The target is an acyl carrier protein from Rhodospirillales.

Target sequence: MLPLQDIRTGVVTALARTTDAPETGVNLSGTLDQLGVDSLAFLRLKLILEKTFGVGLPDDFGDRLATGNDVVACVADALKSPVL

Starting antibody Fv, with VH and VL each numbered sequentially: VH: EVQLQESGPSLVKPSQTLSLTCSVTGDSVTSDIWSWIRKFPGNKLEYMGYITDVGITVYHPSLKSRISITRDTSKNQYYLQLNSVTTEDTATYYCASGPTLVWGAGTTVTVSS VL: DIVLTQSPATLSVTPGDSVSLSCRASQSVESRLHWYQQKSHESPRLLIKYASTLESGIPSRFSGSGSGTDFTLSINSVETEDFGMYFCQQSYYASRTFGGGTKLEIK

Modelled complex:
């Protein structure tokens, strides 16, 4: 499986692409609002993440997401085997 | 419109490395998900792995120790290497693009002494 | 791993019959379930994406339904060109998997 740092890097890239911002300005500890992700941008973020990692994200993606680090955790779960 | 064409040997000896090339026209390898899939005798399909537009690779767990998927964006190609092949690796190998697959023509590889 | 179980394994029909092919997932894949057709000596082609969306250029006699774990591919009035293998595939999990296939053959 991908190392956590590679997942973080991919999420930073996805957030930067979603918000048309430089990657250096992306702070994963920030809230999605602070990162510039409103409701419409959130739909773009989901699609970009799915393409970046080649996974499906849950339909309720975002229901419990507050920060960029929460996005990282969600992607990490999607990259694991569905067998728990 | 994306078109994919596999190329490589049709016969490989056991213990050798199988190397295949996928040539892509109509799109760039850095703009989609690029996969290798194989079909065994008996119509069983196996998703071998993929590489994403940022270079992230994901491999089938049973192949993880033997497989490598790489790309060359200047040639618009991506590649499969499968090490230490056995007769059980005899299959038709496909490259495919996208999260919903567009398939290449396929190339049959036989692993035999 | 997500197991996709396709049934029946073989379906023998006369042209003009309407048929349904089943794909059952061992866990929910939501709607990230796709259907492919493979005829003899051809590569697979995409028929239905995301459970129910007909791919451009595919005849309207094909349709898909379902979500979660139970999915159906329907062919209304089978034509002679439709005989071949049908596979489902999930793209929800990184460990992507195919079903075992259904062979549609002439009776």
């Amino acid at each position: 499986m991908l190392p956590l740092q590679d997942i973080r890097t991919g999420v930073v890239t996805a957030l930067a692409r979603t918000t048309d911002a430089p990657e250096t300005g992306v702070n994963l500890s920030g809230t999605l609002d602070q990162l510039g992700v409103d409701s419409l941008a959130f739909l773009r973020l989901k699609l970009i993440l799915e393409k970046t990692f080649g996974v499906g994200l849950p339909d309720d993606f975002g229901d419990r997401l507050a920060t960029g680090n929460d996005v990282v955790a969600c992607v990490a779960d999607a990259l694991k085997s569905p067998v728990l | 419109e994306v078109q994919l064409q596999e190329s490589g040997p049709s016969l490989v000896k056991p213990s050798q490395t199988l190397s295949l090339t996928c040539s892509v026209t109509g799109d760039s390898v850095t703009s989609d998900i690029w996969s290798w899939i194989r079909k065994f005798p008996g119509n069983k399909l196996e998703y071998m792995g993929y590489i994403t537009d940022v270079g992230i690779t994901v491999y089938h767990p049973s192949l993880k120790s033997r497989i490598s998927i790489t790309r060359d964006t200047s040639k618009n190609q991506y590649y499969l290497q499968l090490n230490s092949v056995t007769t059980e690796d005899t299959a038709t190998y496909y490259c495919a693009s996208g999260p919903t697959l567009v398939w290449g023509a396929g190339t049959t590889v036989t692993v035999s002494s | 791993d997500i197991v996709l179980t396709q049934s029946p394994a073989t379906l023998s029909v006369t042209p003009g019959d309407s048929v349904s092919l089943s794909c059952r997932a061992s866990q929910s894949v939501e709607s990230r379930l796709h259907w492919y057709q493979q005829k003899s000596h051809e590569s697979p082609r995409l028929l239905i994406k995301y459970a129910s969306t007909l791919e451009s250029g595919i005849p309207s006699r094909f349709s898909g339904s379902g979500s979660g774990t139970d999915f159906t591919l329907s062919i209304n009035s089978v034509e002679t060109e439709d005989f071949g293998m049908y596979f489902c595939q999930q793209s929800y999990y990184a460990s992507r998997t195919f079903g075992g296939g259904t062979k549609l053959e002439i009776k």

All structures and binding outcomes here are computed predictions, not measurements.

With VL p.Ser95Pro, is predicted binding tightened or loosened?

Result: Greatly tightened, by the look of it. Neither side chain at this CDR-L3 position holds a steady target contact, so proline may act by shaping the loop. VL Ala94 gains a backbone hydrogen bond to target Ala78, VL Tyr93 meets the same residue, and VH Val58 reaches target Leu79, although contacts with target Gly54 and Gly56 are lost. This becomes the working design.

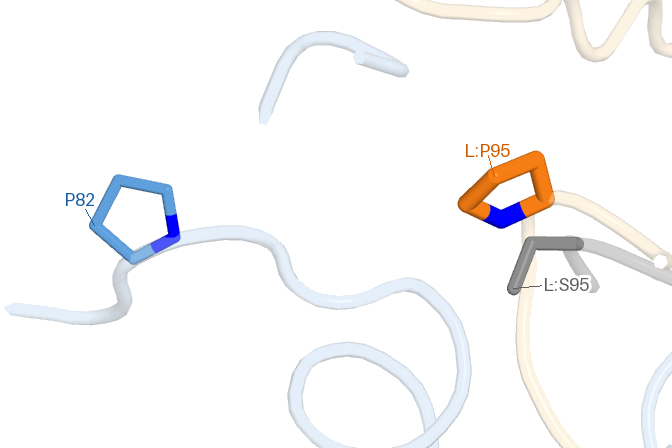
VL p.Ser95Pro near target Pro82, with the old side chain gray, the new one orange and the target blue. Each close-up shows one of several predicted models, with close polar atoms joined by dashes; the discussion ignores those that don't recur across predictions.

True or false: with VH p.Thr52Leu + p.Val54Leu, the binder is predicted to bind less well than the working design.

Result: True, far less well. In CDR-H2, VH Leu52 still touches target Thr52 and Phe53 but lacks the hydroxyl that bonded to the target Thr52 backbone. VH Leu54 newly reaches target Thr13. The missing bond is a plausible cause, though the mutations are not separated.

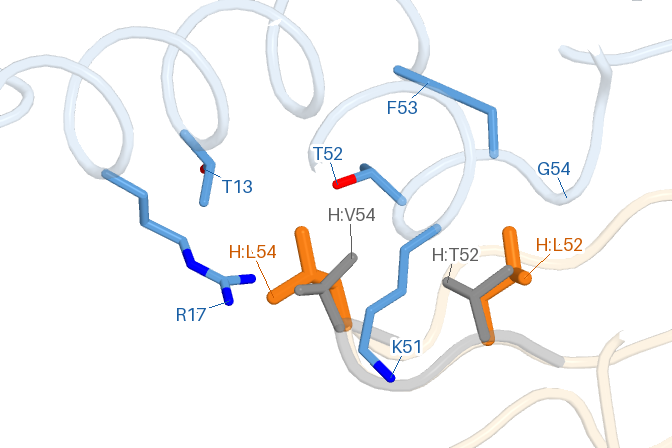
VH p.Thr52Leu + p.Val54Leu with target Thr13, Arg17, Thr52 and Phe53.

Classify the predicted effect of VL p.Arg96Val on binding as increased, decreased or unchanged.

Result: Sharply decreased. VL Arg96 in CDR-L3 donates a hydrogen bond to the backbone of target Gly54. Valine, short and nonpolar, makes no lasting contact, suggesting that this position needs a long donor.

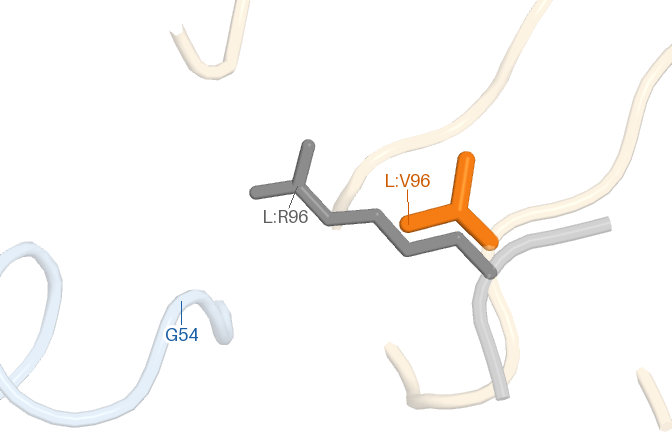
VL p.Arg96Val beside target Gly54.

Is VH p.Tyr59Arg + VL p.Ala94Leu worth synthesizing for tighter binding?

Result: No, it is predicted to bind much worse. VH position 59 in CDR-H2 goes from grazing target Met1 to no steady contact. VL Leu94 keeps target Leu79 and adds Val55, but the backbone bonds from VL position 94 to target Ala78 and VL Tyr92 to target Gly56 disappear. Extra bulk may displace CDR-L3.

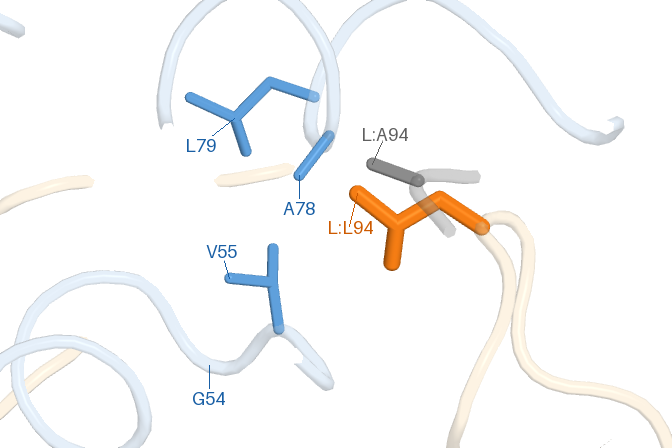
VL p.Ala94Leu with target Val55, Ala78 and Leu79.

Pick the word for the predicted binding of VH p.Ile33Val + VL p.Ser91Pro: stronger or weaker?

Result: Much weaker. VH position 33 in CDR-H1 and VL position 91 in CDR-L3 only brush the target around Gly54, before and after. Contact with target Lys51 passes from VH Asp53 to VH Asp32. These small changes do not explain the drop.

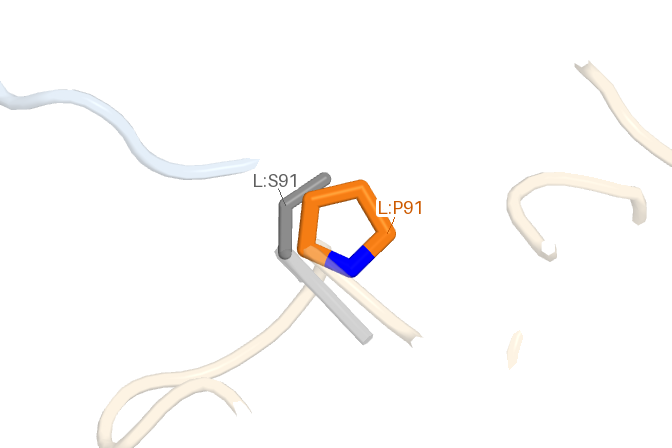
VL p.Ser91Pro, with no target residue close enough to draw.

Is VL p.Arg32Tyr predicted to retain less affinity than the working design?

Result: No, it holds more. In CDR-L1, arginine forms salt bridges with target Glu50 and Asp59 and bonds to the Leu57 backbone, but sits near the positive Lys46. Tyrosine hydrogen-bonds to target Lys46 and Glu50 and lies against Glu50 and Gly56. A neutral polar ring may suit this mixed-charge patch better. The mutation is carried forward.

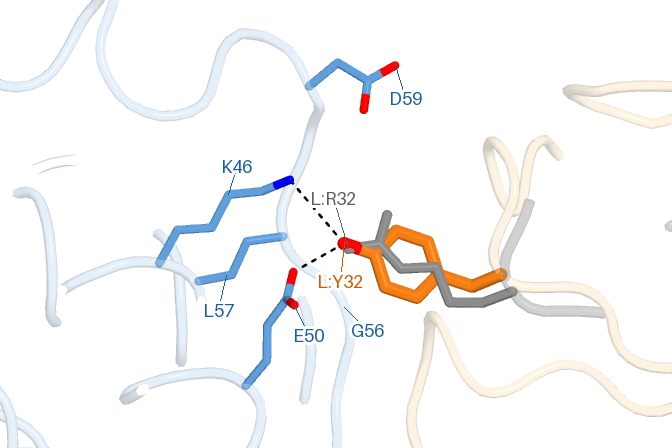
VL p.Arg32Tyr among target Lys46, Glu50, Gly56 and Asp59.

With VH p.Tyr50Trp + p.Asp53Lys, is modelled binding tightened or loosened?

Result: Greatly loosened. VH Tyr50 in CDR-H2 bonds to the backbones of target Phe53 and Gly54; tryptophan keeps only the first bond. VH Lys53 gains a backbone bond to target Thr52 but replaces a salt bridge to target Arg17 with like charges. VH Thr52 also loses its hydrogen bond. Either mutation could be responsible.

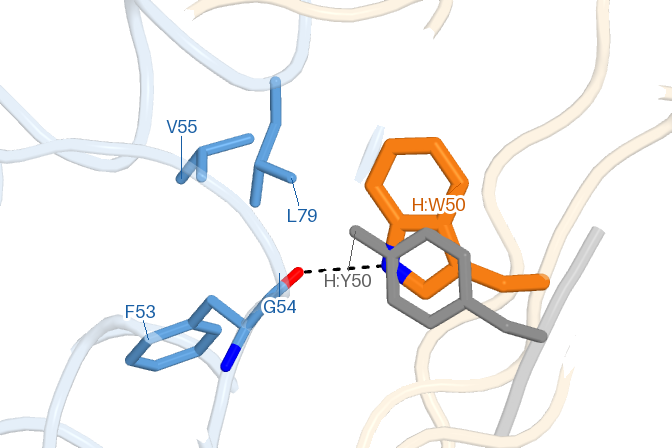
VH p.Tyr50Trp with target Phe53, Gly54 and Val55.

True or false: VL p.Tyr93Gln is predicted to bind less well than the working design.

Result: False; it binds about as well. Tyrosine touches target Ala78 and Lys80, while glutamine keeps only Lys80. The ring seems dispensable, but the working design stays as it is.

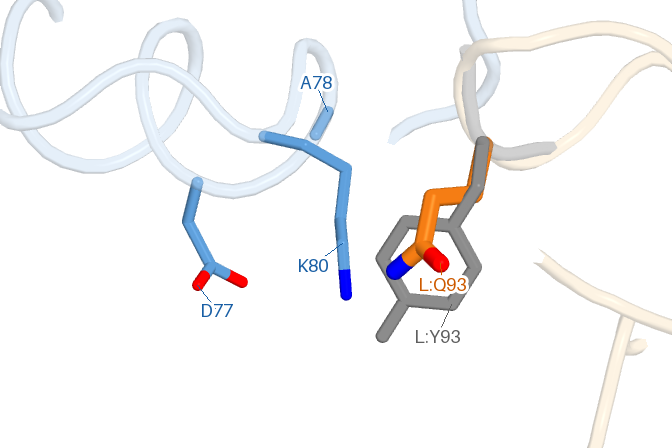
VL p.Tyr93Gln near target Ala78 and Lys80.

Does VH p.Thr52Val leave predicted binding increased, decreased or unchanged?

Result: Sharply decreased. Valine resembles threonine in shape, with a methyl replacing the hydroxyl. It still touches target Thr52 but loses the hydrogen bond to that backbone and the contact with Phe53. This single mutation points to the hydroxyl as an anchor.

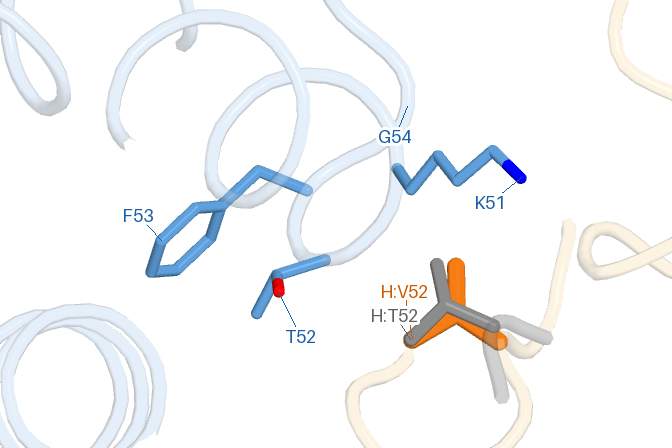
VH p.Thr52Val facing target Thr52 and Phe53.

Is VL p.Tyr92Trp + p.Tyr93Asn worth making if the goal is tighter binding?

Result: Probably not; predicted binding looks unchanged. In CDR-L3, VL Trp92 preserves tyrosine's backbone bond to target Gly56 and its contacts from Gly56 to Pro58. VL Asn93 gives up target Ala78 but hydrogen-bonds to Lys80, while VL Glu30 loses touch with target Pro58 and Asp59. The pair is not kept.

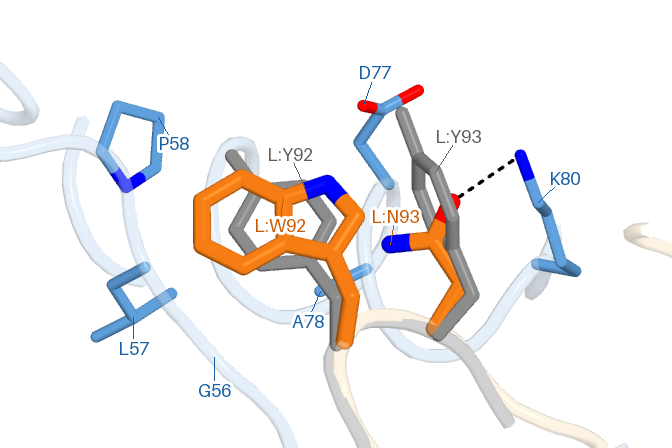
VL p.Tyr92Trp + p.Tyr93Asn with target Gly56, Pro58, Ala78 and Lys80.

Which word fits the predicted binding of VH p.Ser31Ala + VL p.Tyr92Arg: stronger or weaker?

Result: Stronger. VH Ala31 in CDR-H1 loses serine's hydrogen bond with target Lys51. VL Arg92 gives up contact with target Leu57 and Pro58, but keeps the backbone bond to Gly56 and adds a second through its side chain. That bond may help, though this mutant cannot apportion credit. Both mutations enter the working design.

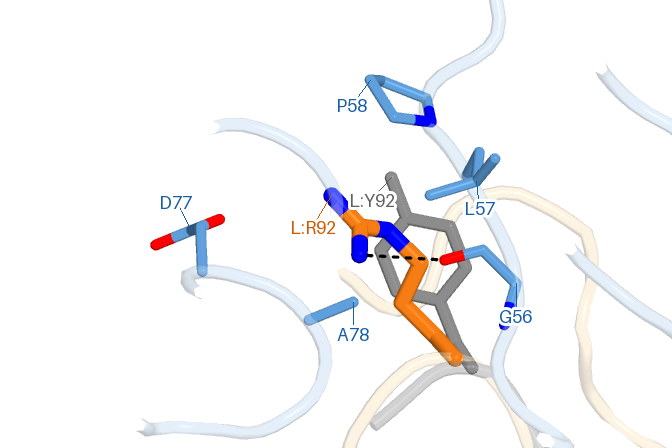
VL p.Tyr92Arg with target Gly56, Leu57 and Pro58.

Does VL p.Arg96Lys retain less predicted affinity than the working design?

Result: No, it retains about the same. Lysine preserves the hydrogen bond to the target Gly54 backbone that valine could not make, supporting the need for a long, positive donor. Arginine stays.

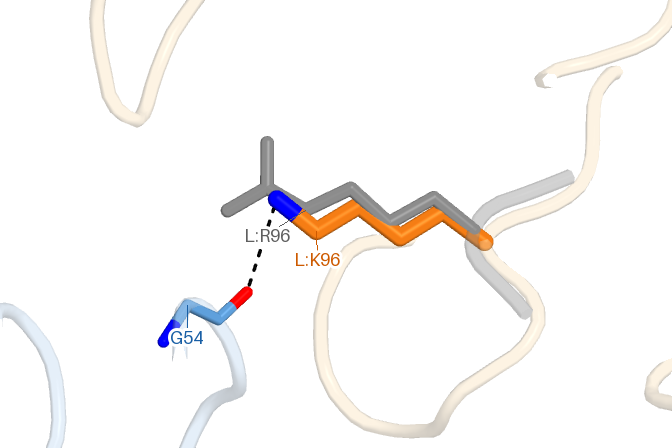
VL p.Arg96Lys beside target Gly54.

With VL p.Ala94Ile, is predicted binding tightened or loosened?

Result: Greatly loosened, it seems. Like leucine, isoleucine touches target Val55 and Leu79 but forfeits the backbone bond to Ala78. VL Arg92 also loses its main-chain bond to target Gly56. With no second mutation involved, this suggests that bulk here pushes the loop out of place.

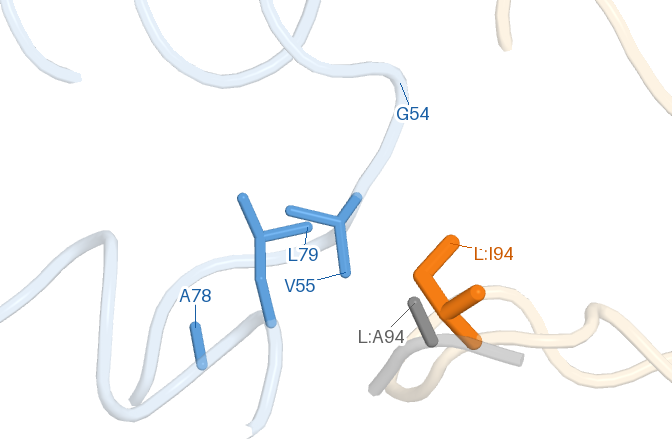
VL p.Ala94Ile with target Val55, Ala78 and Leu79.

True or false: VH p.Tyr50Arg + p.Thr52Ile is predicted to bind less well than the working design.

Result: True, far less well. The mutations remove two hydroxyls that bond to the backbone of target Thr52, Phe53 and Gly54. The mutant cannot be placed reliably on the target, so its new contacts are unknown.

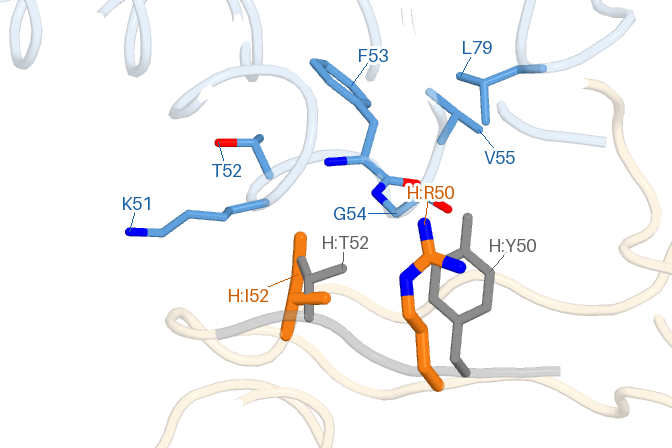
VH p.Tyr50Arg + p.Thr52Ile laid onto the working design's pose, near target Thr52, Phe53 and Gly54.

Classify the predicted effect of VH p.Thr52Ile + VL p.Glu30Leu on binding: increased, decreased or unchanged?

Result: Sharply decreased. VH Ile52 loses the hydrogen bond to target Thr52 and the contact with Phe53. In CDR-L1, VL Leu30 keeps target Pro58 and removes a like-charge pairing with Asp59, but also loses glutamate's bond to that residue's backbone. The binder shifts position, perhaps because both bonds are gone.

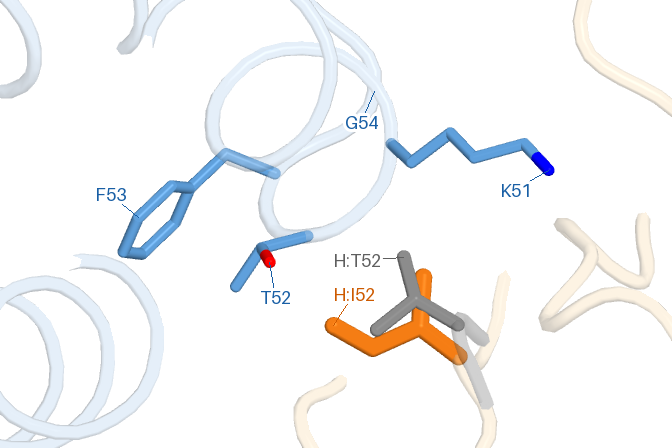
VH p.Thr52Ile facing target Thr52 and Phe53.

Is VH p.Thr52Leu + VL p.Glu30His worth synthesizing for tighter binding?

Result: No, it is expected to bind much worse. VH Leu52 again touches target Thr52 and Phe53 without hydrogen bonding, and VL His30 keeps only target Pro58. The missing VH hydroxyl could account for the drop, leaving histidine's own effect uncertain.

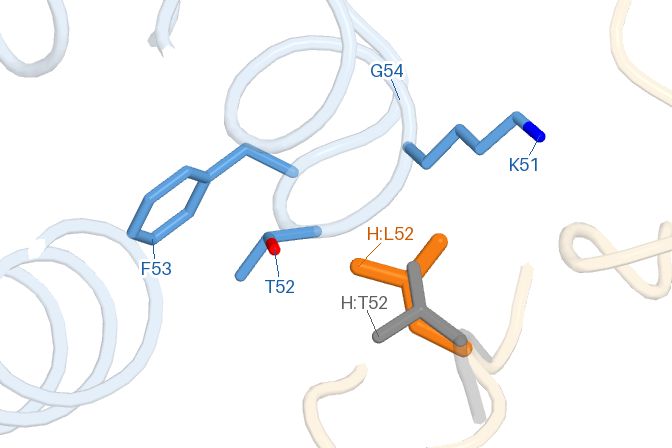
VH p.Thr52Leu facing target Thr52 and Phe53.

Pick the word for the modelled binding of VH p.Tyr50Asn + p.Thr52Val: stronger or weaker?

Result: Weaker. VH Asn50, probably too short, loses tyrosine's hold on target Phe53 and Gly54, and VH Val52 touches target Thr52 without bonding to it. The contacts do not explain why the drop is milder than for valine alone in an earlier working design.

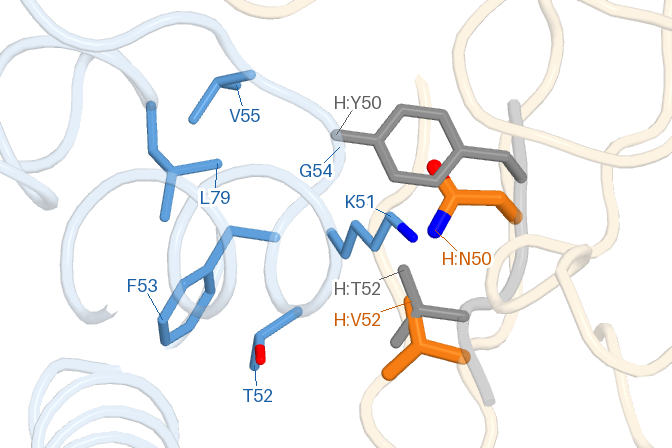
VH p.Tyr50Asn + p.Thr52Val near target Thr52, Phe53 and Gly54.

Is VL p.Arg92Tyr predicted to retain less affinity than the working design?

Result: Yes, it retains less. Tyrosine regains target Leu57 and Pro58 but loses the side-chain bond to the Gly56 backbone. Because VH Ala31 remains, this reversal isolates a benefit from arginine, plausibly through that bond. Arginine stays.

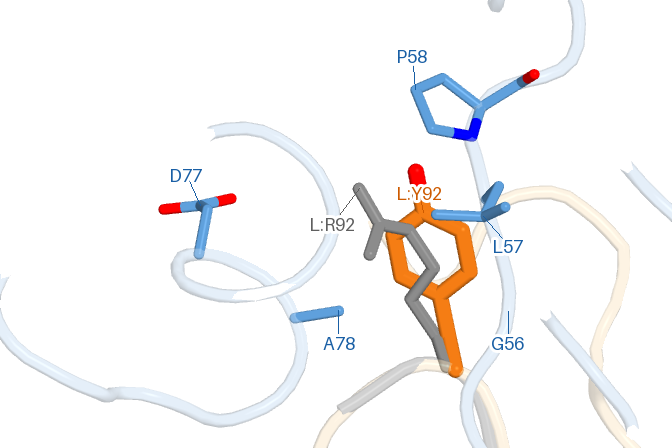
VL p.Arg92Tyr with target Gly56, Leu57 and Pro58.

The best design overall carries VH p.Ser31Ala + VL p.Arg32Tyr + p.Tyr92Arg + p.Ser95Pro. It is predicted to bind far better than the starting design, with a confidently modelled interface.

Final sequence: VH: EVQLQESGPSLVKPSQTLSLTCSVTGDSVTADIWSWIRKFPGNKLEYMGYITDVGITVYHPSLKSRISITRDTSKNQYYLQLNSVTTEDTATYYCASGPTLVWGAGTTVTVSS VL: DIVLTQSPATLSVTPGDSVSLSCRASQSVESYLHWYQQKSHESPRLLIKYASTLESGIPSRFSGSGSGTDFTLSINSVETEDFGMYFCQQSRYAPRTFGGGTKLEIK

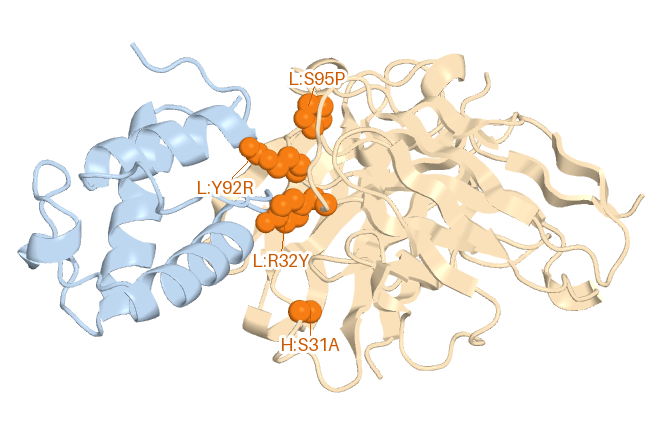
The final complex, with the target pale blue, the binder pale orange and the side chains that differ from the start as orange spheres.

The predictions favor a binder that hydrogen-bonds to the target's exposed backbone from Thr52 to Gly56. That means threonine at VH 52, tyrosine at VH 50, arginine or lysine at VL 96, and arginine at VL 92. They also favor a neutral tyrosine at VL 32, facing target Lys46 and Glu50. Near target Ala78 and Leu79, they prefer a small alanine at VL 94, followed by a proline that may set the loop's shape. VL 93 is more forgiving, and VH Ala31 has no demonstrated benefit of its own.

They argue against nonpolar replacements at VH 52 or VL 96 and bulky side chains at VL 94. Replacing VH Tyr50 also fares poorly, though it is tested only alongside other mutations. On this target, added hydrophobic contact is not predicted to repay a lost hydrogen bond to the backbone.